Recognizing a polar loop surface on a bacterial Tox-PL-2 domain

A surface made of loops and rich in acids, amides and hydroxyls is a difficult one to bind. Its polar groups are already well served by water, so a partner must replace the hydrogen bonds it displaces while covering what nonpolar surface there is. The target here, a bacterial Tox-PL-2 domain-containing protein (possibly just one domain of it), presents such a site to an 87-residue minibinder.

Target sequence: MVKLNDSQIYQEISKIVNQFELYQCYECAKAVMQWLTDNKIEGKVIELRTRYHDEDYIISDRIGNDQSITTNGKHYGVEVRGRVFDNLSVEGMTRENWLKDFHCQSEEFIITEVGE

Starting binder: GSVRIPVELSNEDFVIVEAYEEFRRGYPARQFSFTIRRKSSGELLPVELLVSVKGKVFVILETERFTPEERESVRRLLLRFLEEYAQ

This is the structural model for those sequences.
């Protein structure tokens, strides 16, 4: 079995996330996690949620401040080998930059790692 | 809940036809929903104005239905609404 290096892993994940459109963040995260599992690579889903349950909109600097990336106040990414990937861009980001990319009305997010 | 705001406001490109303030539980940030009319075509378009707890303003619209110049025009119109009607 050929072991993939980080660059190869990132390229495969980029191919996967590129298949998903706005509002498909959960499906995107599931597809990436499935691929990681199939290849015996560790990763984790990061859930970003607005502080309040009735706070439905999240703004991303990558998409612009005139469009919400969600309708339920939640967004998902997958962290693997030091990068977080989601459906909003082809390349992964550091966790710090990924978190800084998002805004909401309360200016507060709750971050949960799924799969612990 | 929604509360209707009587409004008479327009600019060179758009007219606000209907405005509501949306009241949400849990935090003090304000949110407004609008129907605006494009003067050139008569088309009615939904738009929302969100104000964060730190005062940042986001104008949420169907971006593919507006040119960049039109989006800026809508932003200016809604900022006037905020100042004149939402004090």
């Amino acid at each position: 079995m050929v072991k993939l290096n980080d660059s190869q892993i990132y390229q495969e994940i980029s191919k996967i996330v590129n298949q998903f459109e706005l509002y498909q963040c959960y499906e995107c995260a599931k597809a990436v996690m499935q691929w990681l599992t199939d290849n015996k690579i560790e990763g984790k889903v990061i859930e970003l949620r607005t502080r309040y349950h009735d706070e439905d909109y999240i703004i991303s600097d990558r998409i612009g401040n005139d469009q919400s990336i969600t309708t339920n106040g939640k967004h998902y990414g997958v962290e693997v080998r030091g990068r977080v990937f989601d459906n909003l861009s082809v390349e992964g980001m550091t966790r710090e930059n990924w978190l800084k990319d998002f805004h909401c009305q309360s200016e507060e997010f709750i971050i949960t790692e799924v799969g612990e | 809940g929604s509360v209707r705001i009587p409004v008479e406001l327009s600019n060179e490109d758009f007219v606000i036809v209907e405005a509501y303030e949306e009241f949400r539980r849990g935090y003090p940030a304000r949110q407004f929903s609008f129907t605006i009319r494009r003067k050139s075509s008569g088309e009615l378009l939904p738009v929302e104005l969100l104000v964060s707890v730190k005062g940042k303003v986001f104008v949420i619209l169907e971006t593919e239905r507006f040119t960049p110049e039109e989006r800026e025009s809508v932003r200016r119109l809604l900022l006037r609404f905020l100042e004149e009607y939402a004090q």

Each round makes one or more swaps in the parent, the best design so far, and is judged against it. All structures and outcomes express a computational prediction of the interface, and none is a laboratory measurement.

1. Arg24Phe replaces a binder loop arginine that lies against the target's Asp54. Computed binding is essentially unchanged, and the parent stays. Phenylalanine rests on the same aspartate, which suggests that the positive charge contributes little in this setting.

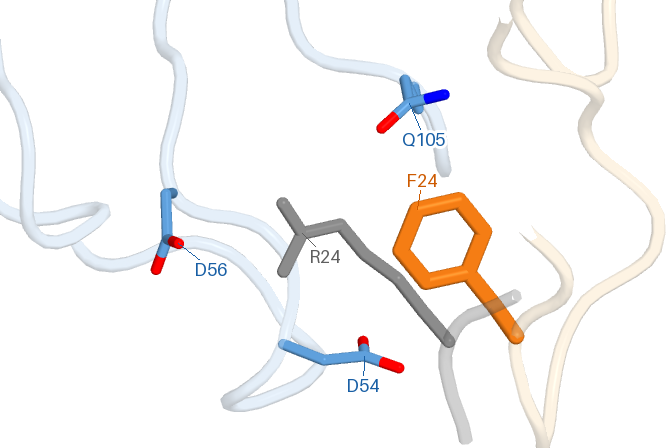
Arg24Phe near target Asp54, Asp56 and Gln105, with the old side chain gray, the new one orange and target residues blue. Only one of the repeated predictions is pictured each time, with dashes for its possible hydrogen bonds; the text follows the consensus of the predictions, so the two can differ.

2. Arg25Tyr alters the next loop residue, which only grazes target Asp54. Computed binding holds level, so the swap is not kept. Tyrosine makes equally marginal contact, and the side chain is probably too peripheral for this exchange to matter.

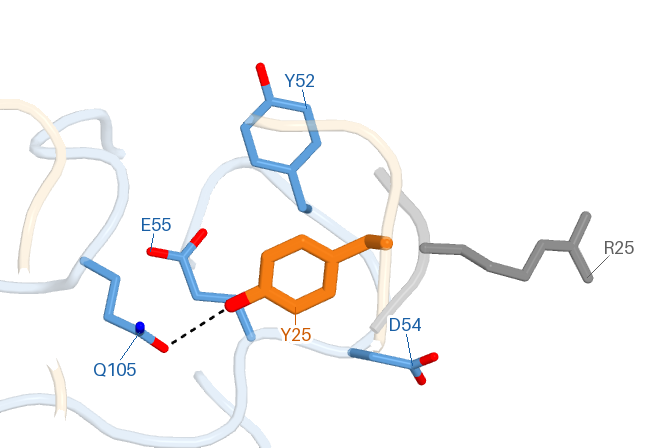
Arg25Tyr with target Tyr52, Asp54, Glu55 and Gln105.

3. Phe23Ile/Gly26Phe changes the same loop, where Phe23 has no lasting contact with the target and Gly26 just brushes target Tyr52. Computed binding goes up, and this design becomes the parent. Phe26 now lies against that tyrosine and binder Arg24 forms a salt bridge with target Asp54, although binder Ser52 loses its hydrogen bond to target Glu107. The added aromatic contact is a plausible cause, but Ile23, while off the interface, could also influence the loop's shape.

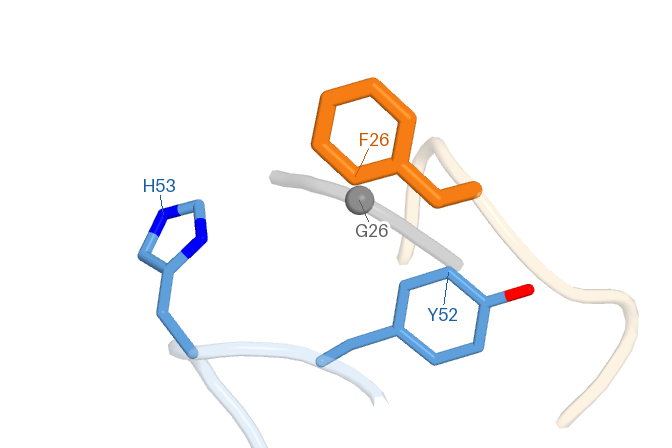
Gly26Phe with target Tyr52 and His53.

4. Leu50His/Ser52Lys falls on the binder's fourth strand, where Leu50 touches target Tyr57 and Gln105, and Ser52 also meets that glutamine. Computed binding goes down sharply, and both swaps are dropped. The binder can no longer be placed reliably, so there are no new contacts to interpret. A polar ring in place of leucine, a long cation in place of serine, or both may fit poorly here.

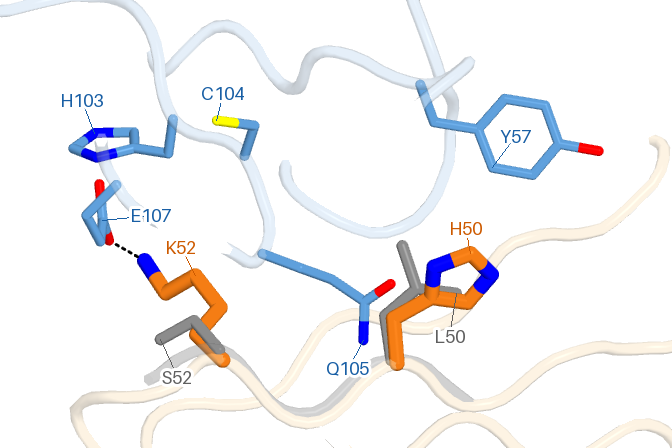
Leu50His/Ser52Lys with target Tyr57, His103, Cys104, Gln105 and Glu107.

5. Tyr27His/Leu50Tyr exchanges that leucine again, along with a loop tyrosine that touches target Tyr52, Glu55 and Ser106 and hydrogen-bonds to Asp54. Computed binding goes down, leaving the parent in place. Tyr50 keeps the leucine's partners, while His27 contacts target Tyr52 and Gln105 and hydrogen-bonds to Glu55. Binder Phe26 leaves target Tyr52, and hydrogen bonds from binder Arg30 and Glu48 disappear. Despite gains elsewhere, the pair seems to disturb the fit of its neighbors.

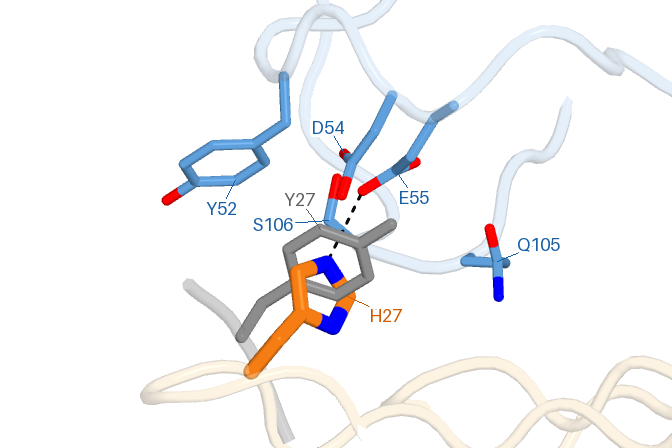
Tyr27His with target Tyr52, Asp54, Glu55, Gln105 and Ser106.

6. Ala29Thr/Ser52Lys enlarges two small binder residues, in a loop and the fourth strand respectively, that both adjoin target Gln105. Computed binding goes down steeply, and the parent is retained. Again no dependable binding geometry emerges. Lys52 is shared with round 4, making crowding by lysine the leading suspect, though it is never tested alone.

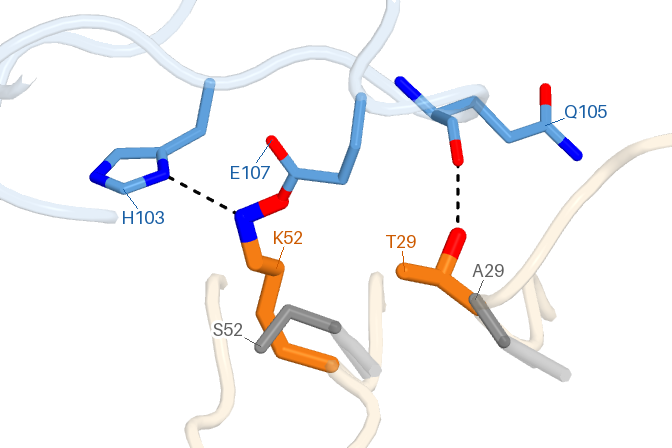
Ala29Thr/Ser52Lys with target His103, Gln105 and Glu107, the old binder superimposed on the new pose.

7. Tyr27Pro/Ile60Phe replaces the loop tyrosine spanning target Tyr52, Asp54, Glu55 and Ser106, and a fifth-strand isoleucine beside target Gln67. Computed binding goes down, and neither swap is kept. Phe60 reaches widely, to target Tyr57, Ile59 and Asp66 through Ser68. However, target Asp54 loses both its hydrogen bond from binder position 27 and its salt bridge with binder Arg24. Losses around the loop may outweigh the broader contact, or the phenylalanine may itself be too bulky.

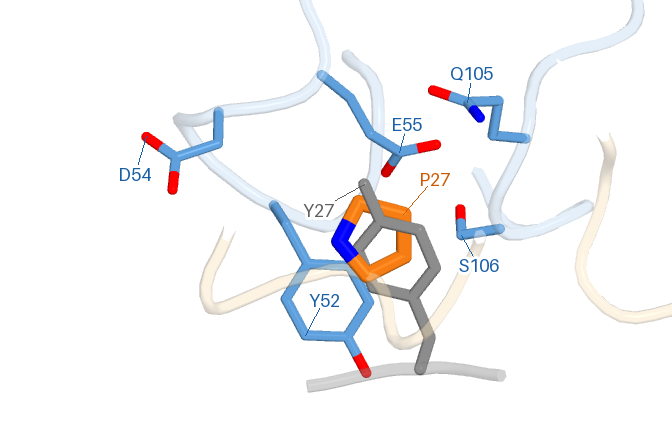
Tyr27Pro with target Tyr52, Asp54, Glu55, Gln105 and Ser106.

8. Lys56Arg exchanges a fifth-strand lysine that hydrogen-bonds to target His103. Computed binding goes up, and the arginine is carried forward. It lies against the histidine and forms a salt bridge with target Glu107, to which binder Ser52 hydrogen-bonds once more. Arginine's longer reach and flat guanidinium group probably let it serve a ring and a carboxylate together.

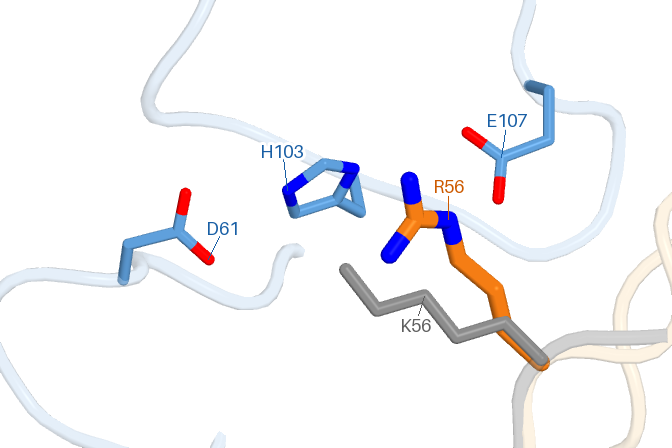
Lys56Arg with target Asp61, His103 and Glu107.

9. Phe58Trp/Thr63Val alters a fifth-strand ring resting on target Ile59, Asn65 and His103, and a loop threonine beside target Asp66 and Gln67. With this pair computed binding goes up, giving a new parent. Trp58 retains the old contacts and extends to target Cys104 and Gln105, while Val63 keeps the threonine's neighbors. The backbone of binder Val51 also gains a hydrogen bond to target Gln105. The larger indole likely covers this patch better, although valine may share the credit.

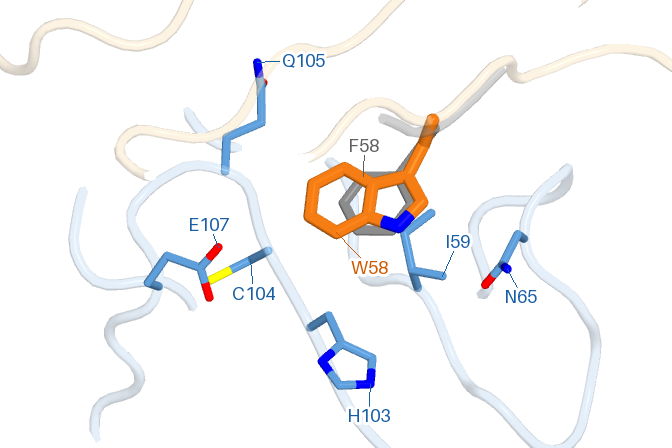
Phe58Trp with target Ile59, Asn65, His103, Cys104, Gln105 and Glu107.

10. Arg24Leu/Phe26Glu/Phe34Val replaces the loop arginine paired with target Asp54, the ring against target Tyr52, and a third-strand residue with no persistent target contact. Computed binding goes up, and all three swaps enter the parent. Leu24 merely skims target Gln105, Val34 stays off the interface, and Glu26 touches target Tyr52 while bringing its negative charge near Asp54. Binder Arg56 settles against target His103, but with a salt bridge lost and like charges close together, the contacts do not readily explain the gain.

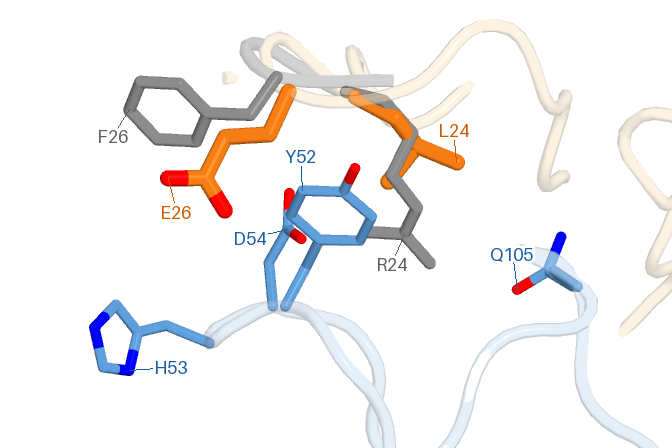
Arg24Leu/Phe26Glu with target Tyr52, His53, Asp54 and Gln105.

11. Tyr27Ile/Trp58Tyr changes two broad contacts: Tyr27 now covers target Tyr52, Glu55, Gln105 and Ser106, and Trp58 spans target Ile59, Asn65 and His103 through Gln105. Computed binding goes down, and the parent stands. Ile27 keeps only target Tyr52 and Glu55, and Tyr58 only target Ile59 and Asn65. Both smaller residues let go of the target loop around Gln105, a likely source of the decline.

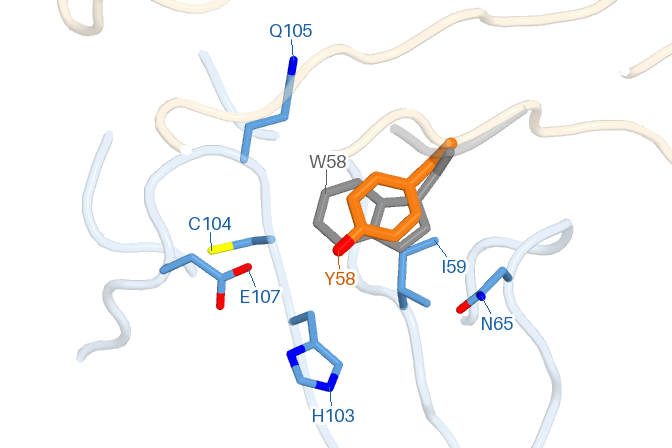
Trp58Tyr with target Ile59, Asn65, His103, Cys104, Gln105 and Glu107.

12. Ile23Val/Val53Ile involves two binder loop residues. Ile23 is off the interface, while Val53 touches target Ser106 and Glu107 and shares a main-chain hydrogen bond with Gln105. Computed binding stays about the same, as the parent does. Ile53 reproduces the valine's contacts, so its extra carbon apparently adds little, and neither swap is adopted.

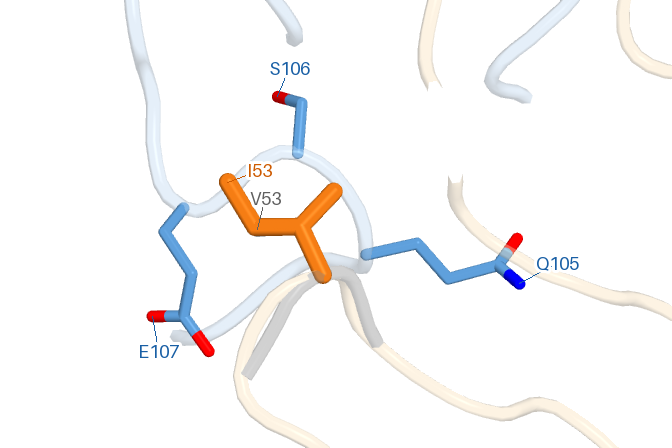
Val53Ile with target Gln105, Ser106 and Glu107.

13. Glu26Met/Leu61Asn/Val63Thr changes three loop positions. Glu26 adjoins target Tyr52, Leu61 bonds backbone to backbone with target Asp66, and Val63 touches target Asp66 and Gln67. Computed binding goes down a long way, and the swaps are discarded. Asn61 keeps the backbone bond, and Thr63 hydrogen-bonds to target Asp66 but leaves Gln67. Met26 spreads over target Tyr52, Glu55 and Gln105, while binder Tyr27 loses target Tyr52, Glu55 and Ser106. Displacement of Tyr27 may be responsible, as may the cost of stripping water from the new polar groups.

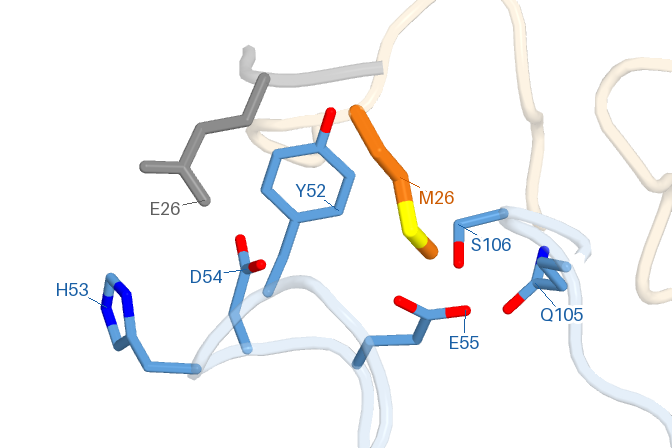
Glu26Met with target Tyr52, His53, Asp54, Glu55, Gln105 and Ser106.

14. Tyr27Asn/Trp58Met removes the binder rings that link target Tyr52 and Ile59, respectively, to the target's Gln105 loop. Computed binding goes down greatly, so the parent remains. Asn27 holds only target Tyr52 and Glu55, and Met58 only target Ile59 and Gln105. The backbones of binder Arg30 and Val51 lose their hydrogen bonds to that glutamine, suggesting that the rings help keep these polar contacts aligned.

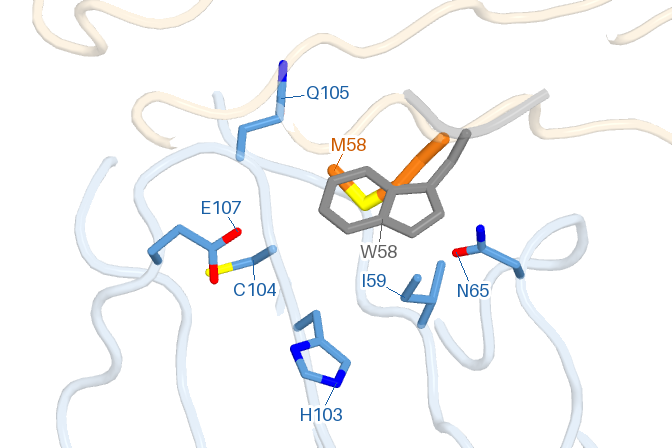
Trp58Met with target Ile59, Asn65, His103, Cys104, Gln105 and Glu107.

15. Arg25Gln/Arg30Ala replaces a loop arginine with no stable target contact and a third-strand arginine whose backbone hydrogen-bonds to target Gln105. Computed binding goes down, and both arginines stay. Ala30 preserves the bond and the Gln25 backbone gains one to target Asp54, so the contacts leave the result unexplained. Loss of positive charge near an acidic surface is one possibility.

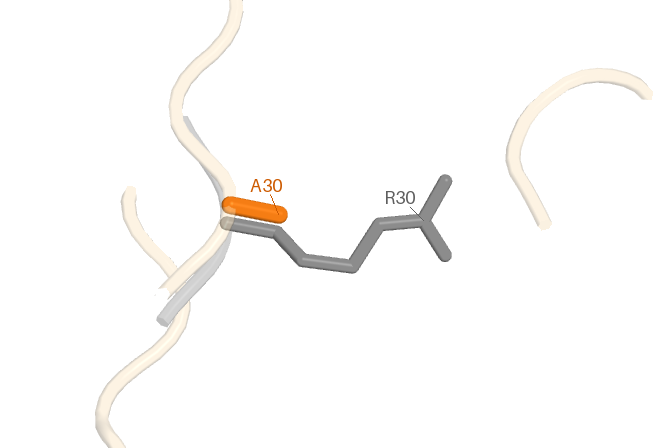
Arg30Ala, with no target residue near enough to be drawn.

16. Trp58His changes only the indole lying across target Ile59, Asn65, His103, Cys104 and Gln105. Computed binding goes down sharply, and the swap is rejected. His58 reaches target Ile59 alone, and binder Val51 loses its backbone hydrogen bond to target Gln105. This single swap isolates the position: a small polar ring appears unable to bridge the target's loops as tryptophan does.

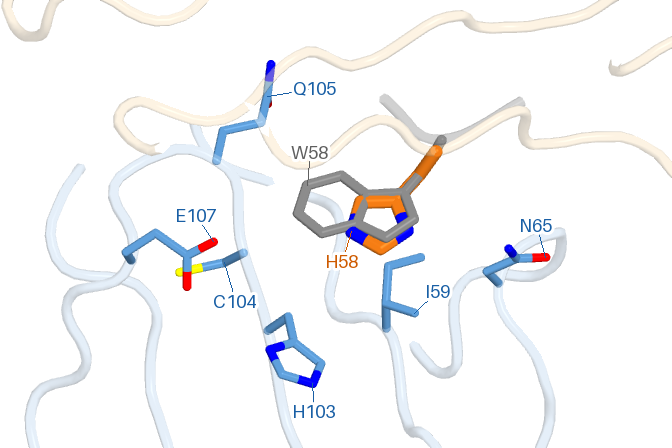
Trp58His with target Ile59, Asn65, His103, Cys104, Gln105 and Glu107.

The best design is the parent established in round 10, carrying Phe23Ile/Arg24Leu/Gly26Glu/Phe34Val/Lys56Arg/Phe58Trp/Thr63Val. Its computed binding is far above that of the starting binder, and its interface is predicted with confidence.

Final binder: GSVRIPVELSNEDFVIVEAYEEILREYPARQFSVTIRRKSSGELLPVELLVSVKGRVWVILEVERFTPEERESVRRLLLRFLEEYAQ

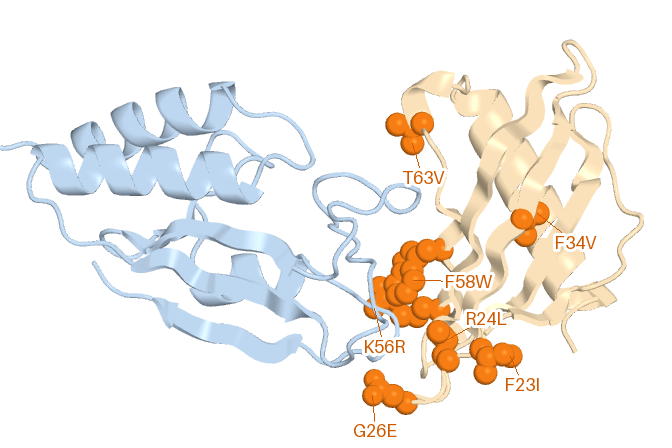
The final complex, with the target pale blue, the binder pale orange and side chains that differ from the start as orange spheres.

The predictions favor a binder that surrounds target Gln105, offering backbone hydrogen bonds from binder positions 30, 51 and 53 and large aromatic side chains nearby. The clearest preferences are tryptophan at binder position 58, reaching from target Ile59 to Gln105, and arginine at 56, beside target His103. Tyrosine at binder position 27 also seems favored, although it is only ever replaced alongside other swaps. Binder Leu50 supplies nonpolar contact with target Tyr57, while binder Ile60, Val63 and the backbone of Leu61 hold the stretch around target Asp66 and Gln67.

On the binder, the predictions argue against smaller side chains at 58 and, on the less direct evidence of combined swaps, against shrinking position 27, placing lysine at 52, or removing Arg25 and Arg30 together. Added bulk or hydrogen bonds at the margins are disfavored when they come at the expense of the aromatic contacts that span the target's loops.